Interviewer: The target is a lysozyme from Gammaproteobacteria: MRNIDTLIIHCSATPPNMDIGVTQIRDWHVNGNGWSDVGYHYVIRRNGSVEQGRPVERSGAHARGHNAASIAACLVGGVDGNQHPVSNFTKAQWSSLSALVDEILQDHGPLRVIGHRDVDPGKSCPCFDVGAWHGQA

The starting minibinder is: MYEMWDDMFDDLDPEQAREKLRWFVRFAKKNMTLDDAKKFFEYLERKYGYKNKDIFEEKFKELLRR

Predicted structure:
Amino acid sequence: MRNIDTLIIHCSATPPNMDIGVTQIRDWHVNGNGWSDVGYHYVIRRNGSVEQGRPVERSGAHARGHNAASIAACLVGGVDGNQHPVSNFTKAQWSSLSALVDEILQDHGPLRVIGHRDVDPGKSCPCFDVGAWHGQA
Amino acid sequence: MYEMWDDMFDDLDPEQAREKLRWFVRFAKKNMTLDDAKKFFEYLERKYGYKNKDIFEEKFKELLRR
């Protein structure tokens, strides 16, 4: 197993009516970007379903310079109908994110839980303060 | 906005731009409402259409064709 020290939370930056999951994001990453597989390890659909992406044993493709030592989870959503960043995730998604984070921390031990914007200045993704969110729990 | 979208369309040569926008048109028609697809394409064109503007314009017309 590669050495993992970080869990990075992303969003897909898609509007709320765009109900996609790992199948569509894999199409995007593989056929759109030309990657070998979906870049995230987990995808959380609008209805809260948690889908597996790239195997955790493999490095993701989600944060330049941070892929090797991180797990990535992506919440579907994160923009409004005019492409403005917004925290618009559903109650089911918040519940699933919390449960997934707890499970990952149980399986991998303590990790730094942060958002994409915490390691990439100028990004809005995942459109909320992950550290503040996680610290409240 | 986020690495997945922003990196895909940056600094492409014309062949790459045509291939990726062809994929985007297919993906958007399948997975998005027309209104959302139009707004998303316009976002991409605003940000990346400084290069390959003619290809963006061609593919926008293809997106709207239906």

Designer: All structures and binding outcomes here are predictions from modeled interfaces, not measurements.

Interviewer: What does F40Y do in the binder's second helix?

Designer: F40 only grazes the target's A13 and Q83. Predicted binding is about the same with tyrosine, so the starting design remains the incumbent. The new residue hydrogen bonds to the target's A13 backbone and rests against P15 and Q83. Binder D36 loses its contact with P15, which may cancel the gain.

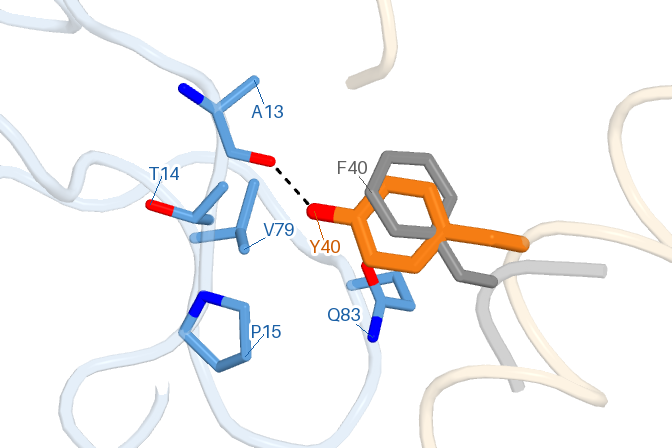
F40Y near target A13, P15 and Q83, with the old side chain gray, the new one orange and target residues blue. In every panel, a dashed line is a polar contact in that particular model; some don't hold up in repeat predictions, and the text doesn't count them.

Interviewer: What about M4Q, in the binder's N-terminal loop?

Designer: M4 lies against the target's S12, W28 and Y40. The mutant ranks better and becomes the incumbent. Glutamine hydrogen bonds to the target's C11 backbone and contacts S12, A13 and C125, while binder Y2 and E3 gain hydrogen bonds to target Q83 and K123. A polar tip probably suits this backbone-lined spot better than methionine does.

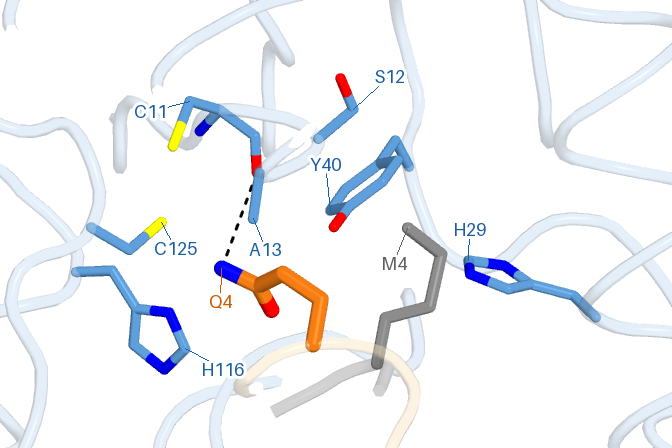
M4Q beside target C11, S12, A13 and C125.

Interviewer: Further along that loop, how does F9L fare?

Designer: F9 has no steady contact with the target, yet predicted binding is weaker. Leucine makes none either, and contacts shift elsewhere, including the loss of binder Y2's hydrogen bond to target Q83. The larger ring may support the loop's shape, but the contacts do not settle the cause.

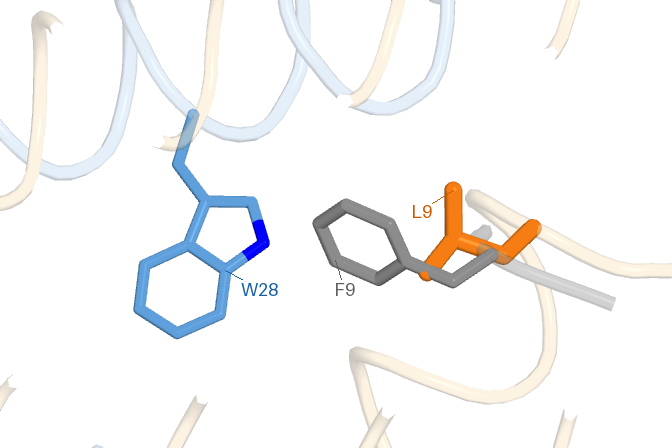
F9L with target W28.

Interviewer: And K39E, in the second helix?

Designer: K39 hydrogen bonds to the target's G81 backbone and leans on Q83. This replacement ranks worse. Glutamate keeps the Q83 contact but cannot donate a hydrogen bond to a backbone carbonyl, and binder D36 slips off target P15. A negative charge may be unwelcome here, especially a turn away from D36.

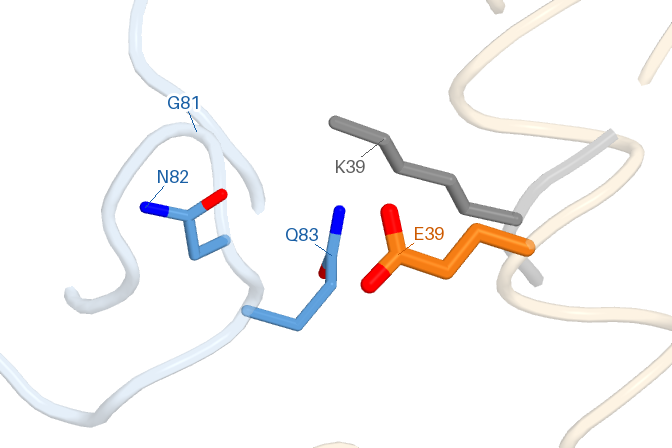
K39E beside target G81, N82 and Q83.

Interviewer: What happens with F9L+M32E?

Designer: F9 is clear of the target, while M32, between the binder's helices, touches target M18. The pair ranks far worse, and no reliable bound arrangement emerges. F9L alone costs less, so M32E likely adds to the damage, perhaps by putting a charge against a greasy methionine.

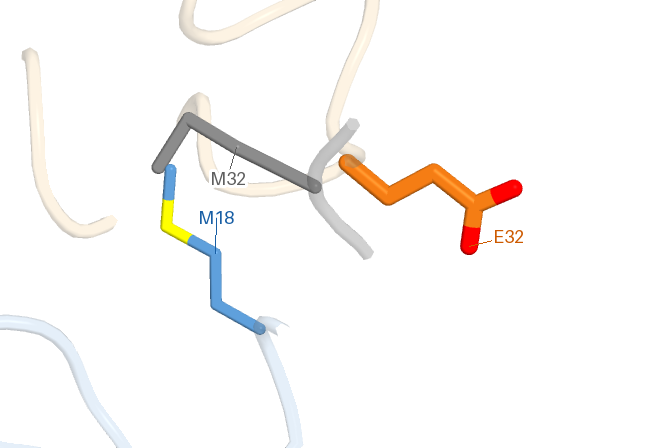
M32E next to target M18.

Interviewer: Back at position 4, what does Q4E do?

Designer: Q4 has that hydrogen bond to the target's C11 backbone and touches S12, A13 and C125. The ranking hardly moves, and the incumbent keeps glutamine. Glutamate sits against target A13 and W28 without the hydrogen bond. That bond therefore seems dispensable, and what the site prefers may simply be a polar side chain of this length.

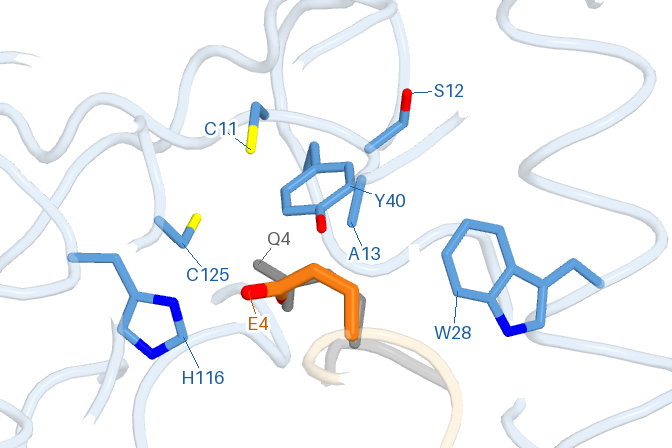
Q4E among target C11, S12, A13 and W28.

Interviewer: How about M1H+W23V?

Designer: M1 just brushes target V79. W23, in the first helix, hydrogen bonds to target D27 and covers D27, W28, N31 and G32. Predicted binding is far weaker, with no dependable placement on the target. Valine has neither tryptophan's broad face nor its ring NH, making it a plausible culprit, but the two replacements are not separated.

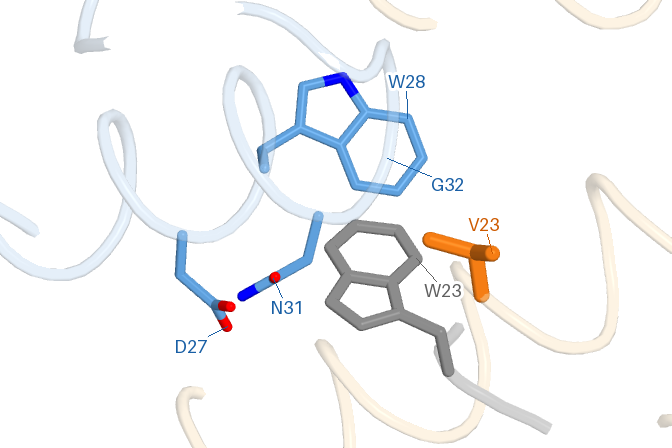
W23V facing target D27, W28, N31 and G32.

Interviewer: One turn along that helix, what comes of F27L?

Designer: F27 nestles among the target's M18, Q24, D27 and W28. With leucine the design ranks far worse, and its position on the target becomes uncertain. Being hydrophobic is apparently not enough, since this patch seems to need the reach and flat face of a phenyl ring.

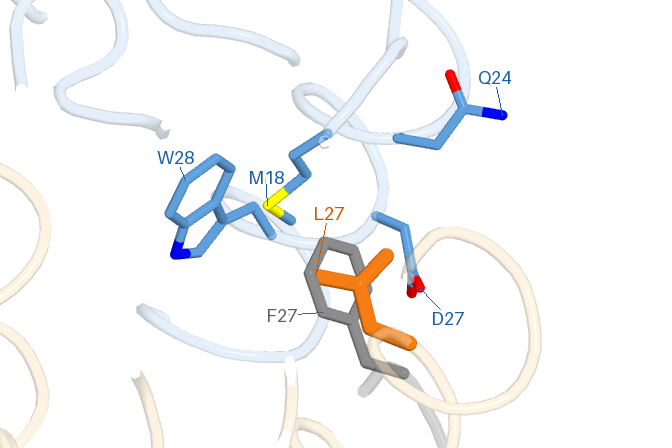
F27L among target M18, Q24, D27 and W28.

Interviewer: What does K39M+F40Y give?

Designer: K39 bonds to the target's G81 backbone and touches Q83, while F40 has no lasting target contact in the incumbent. Predicted binding is stronger, and both replacements carry forward. Each new side chain lies against target Q83, and the tyrosine hydrogen bonds to it. Binder M1 gains contacts with target A13, V79 and Q83, though Y2 and E3 give up hydrogen bonds.

Enclosing Q83 may outweigh the lost G81 bond, which evidently is not essential. F40Y alone was neutral in the starting design, but that was a different background, so neither replacement can take sole credit.

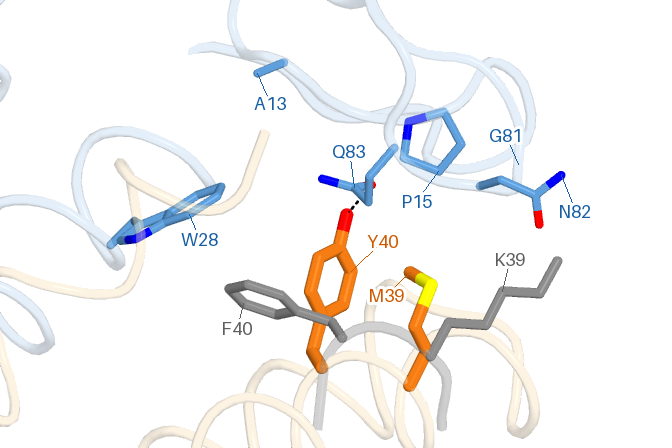
K39M+F40Y near target A13, P15, G81 and Q83.

Interviewer: What is the effect of W23E?

Designer: W23 still spans target D27, W28, N31 and G32 and hydrogen bonds to D27. The mutant ranks far worse and has no convincing bound structure. This time the replacement stands alone. Losing the large ring and its hydrogen bond donor probably matters, and glutamate could also repel the target's D27.

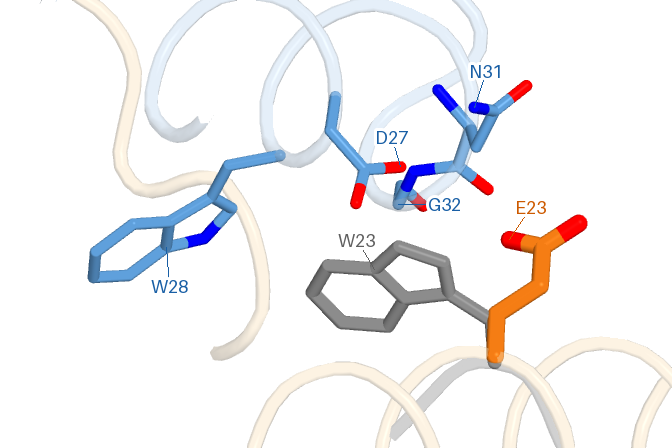
W23E overlaid on the incumbent's pose, with target D27, W28, N31 and G32.

Interviewer: And W23Q+M39H?

Designer: W23 holds that same patch, and M39 rests on target Q83. Again predicted binding is far weaker, without a trustworthy pose. Glutamine is uncharged and can donate a hydrogen bond, so the result fits a need for the ring itself, although M39H may share the blame.

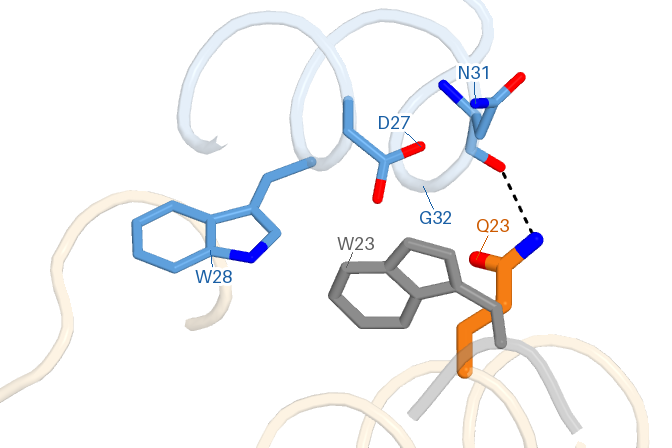
W23Q facing target D27, W28, N31 and G32.

Interviewer: Where does Y2I+K20I land?

Designer: Y2 touches target Q83, and K20, in the first helix, hydrogen bonds to the target's G32 backbone. Together the replacements rank far worse, leaving the binder's placement unresolved. Isoleucine offers neither tyrosine's flat ring nor lysine's hydrogen bond donor. Either loss, or both, could be responsible.

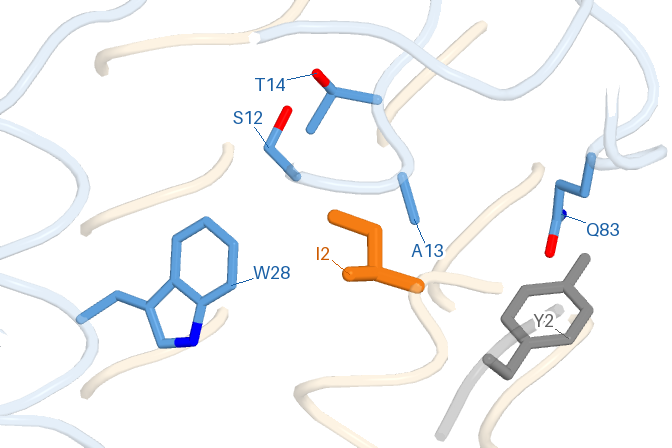
Y2I near target S12, A13, T14, W28 and Q83.

Interviewer: What about M8D, in the N-terminal loop?

Designer: M8 lies over target G32. Aspartate makes predicted binding far weaker, and the complex cannot be modeled with confidence. Glycine leaves the target's backbone exposed, and a flexible nonpolar chain can cover it. A short, charged group probably covers it poorly and is costly to strip of water.

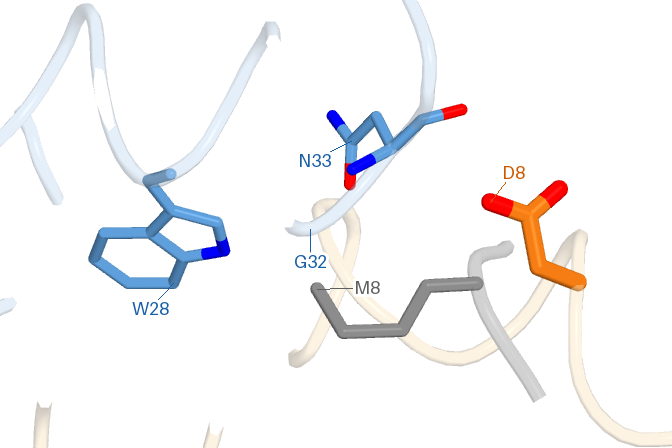
M8D overlaid on the incumbent's pose, with target W28, G32 and N33.

Interviewer: How does D36L do, in the second helix?

Designer: D36 makes only glancing contact with target P15. The mutant ranks better and takes over as incumbent. Leucine settles against both P15 and M18 of the target, and binder Q4 gains a hydrogen bond to the target's S12 backbone. Proline and methionine form a nonpolar surface, which likely suits leucine better than a carboxylate.

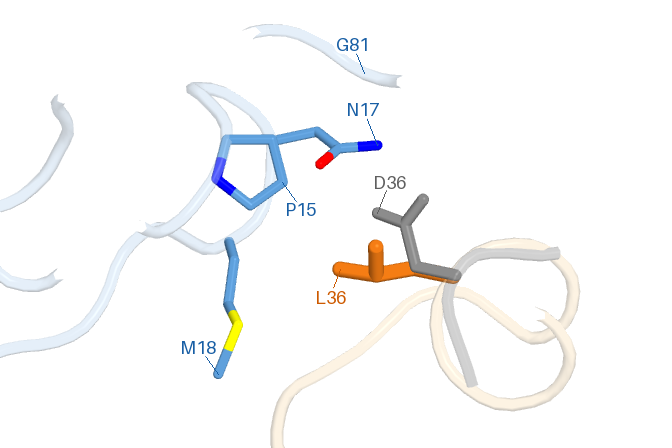
D36L beside target P15, N17 and M18.

Interviewer: What follows from F27W?

Designer: F27 sits against target M18, Q24, D27 and W28. Predicted binding comes out far weaker. Tryptophan keeps those neighbors, reaches target I20 and hydrogen bonds to the Q24 backbone. However, binder M1 shifts toward target T14 and M18, giving up V79 and its backbone pairing with Q83. The bigger ring may disturb how the whole binder sits, so added local contacts can mislead.

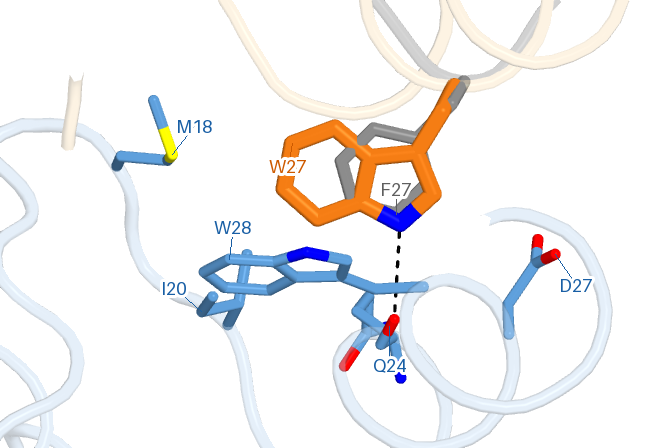
F27W among target M18, I20, Q24, D27 and W28.

Interviewer: And M1L+L36I?

Designer: By now M1 is tucked among target A13, V79, P85, S124, C125 and C127, with its backbone bonded to Q83. L36 covers target P15 and M18. This mutant ranks far worse. Leucine at position 1 retains the backbone bonds but loses the packing, whereas isoleucine keeps P15 and M18 and adds N17. That suggests the pocket needs methionine's long, unbranched chain, though neither replacement is tested alone.

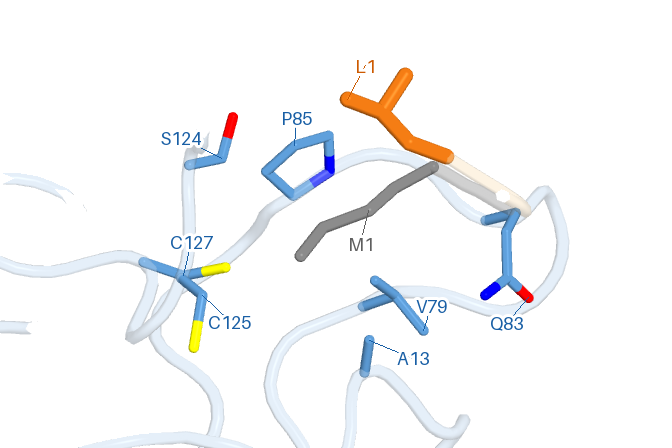
M1L among target A13, V79, Q83, P85, S124, C125 and C127.

Interviewer: What does N31W do, in the first helix?

Designer: Binder N31 only skims target M18, I20 and Q24. Predicted binding is weaker with tryptophan. The ring lies against target Q24, and binder E3 picks up a contact with target K123. These contacts do not explain the drop, but the ring may be too bulky for this edge of the interface.

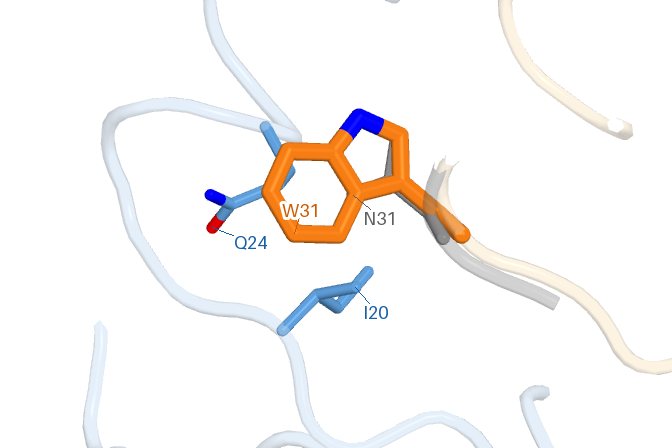
N31W near target I20 and Q24.

Interviewer: How does F27Y compare with the incumbent?

Designer: F27 has its usual target partners, M18, Q24, D27 and W28. Adding the hydroxyl makes the design rank far worse. Tyrosine keeps them and hydrogen bonds to the Q24 backbone, but binder M1 loses its contacts with target A13 and C125 and a hydrogen bond to Q83. Taken with leucine and tryptophan, this suggests a site closely fitted to phenylalanine, where a larger ring unsettles the distant N-terminus.

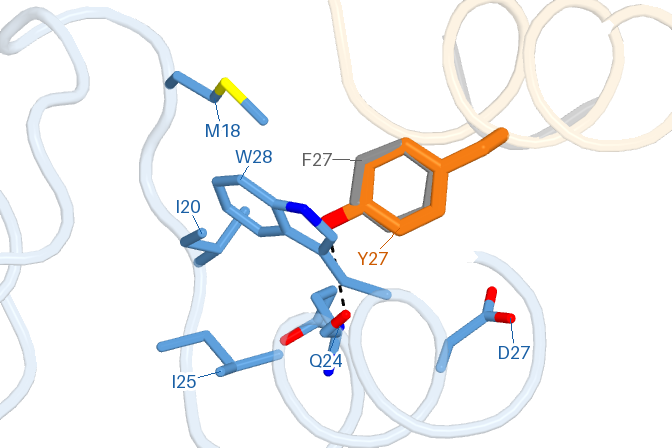
F27Y among target M18, Q24, D27 and W28.

Interviewer: What about L44I, in the second helix?

Designer: L44 makes no sustained contact with the target. Predicted binding is stronger, and this mutant becomes the incumbent. Isoleucine makes no steady contact either, while binder Q4 moves its hydrogen bond from the target's S12 backbone to that of A13. Altered packing within the binder could be the reason, but the contacts leave it unexplained.

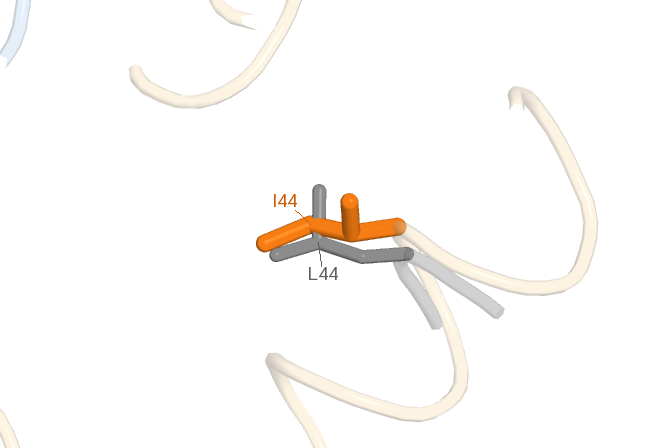
L44I, with no target residue close enough to be drawn.

Interviewer: Which design is best overall?

Designer: The one carrying M4Q+D36L+K39M+F40Y+L44I, which ranks far better than the start and has a confidently predicted interface.

Its sequence is: MYEQWDDMFDDLDPEQAREKLRWFVRFAKKNMTLDLAKMYFEYIERKYGYKNKDIFEEKFKELLRR

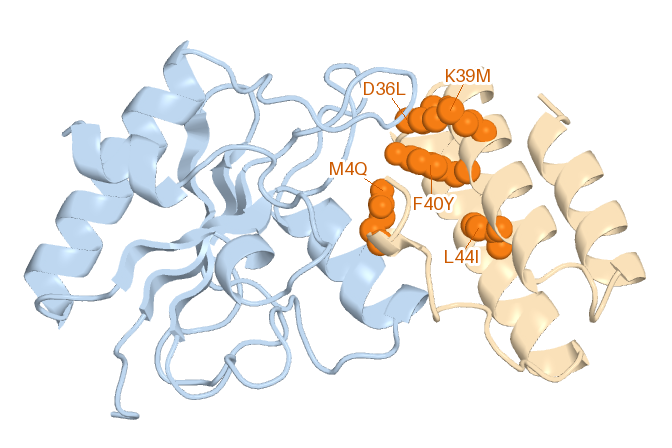
The final complex, with the target pale blue, the binder pale orange and side chains that differ from the start shown as orange spheres.

Interviewer: What does this target want from a binder?

Designer: The predictions favor an aromatic core on the first helix: tryptophan at 23, hydrogen bonding to target D27 and covering W28, N31 and G32, and phenylalanine at 27, against target M18, Q24 and W28. Beside them, the best design retains R26's salt bridge to target D27 and K20's bond to the target's G32 backbone.

In the binder's loops, they favor methionine at 8 over target G32, and probably at 1 in the pocket by target V79 and P85 and at 32 against target M18. Position 4 does best with a polar side chain such as glutamine. On the second helix, they favor leucine at 36 on target P15 and M18, with methionine at 39 and tyrosine at 40 together around target Q83. Away from the interface, phenylalanine at 9 and isoleucine at 44 are preferred.

They disfavor acidic residues at binder positions 8, 23 and 39, and probably 32, as well as tryptophan at 31 and either a smaller or a larger side chain at 27, even one that adds a hydrogen bond.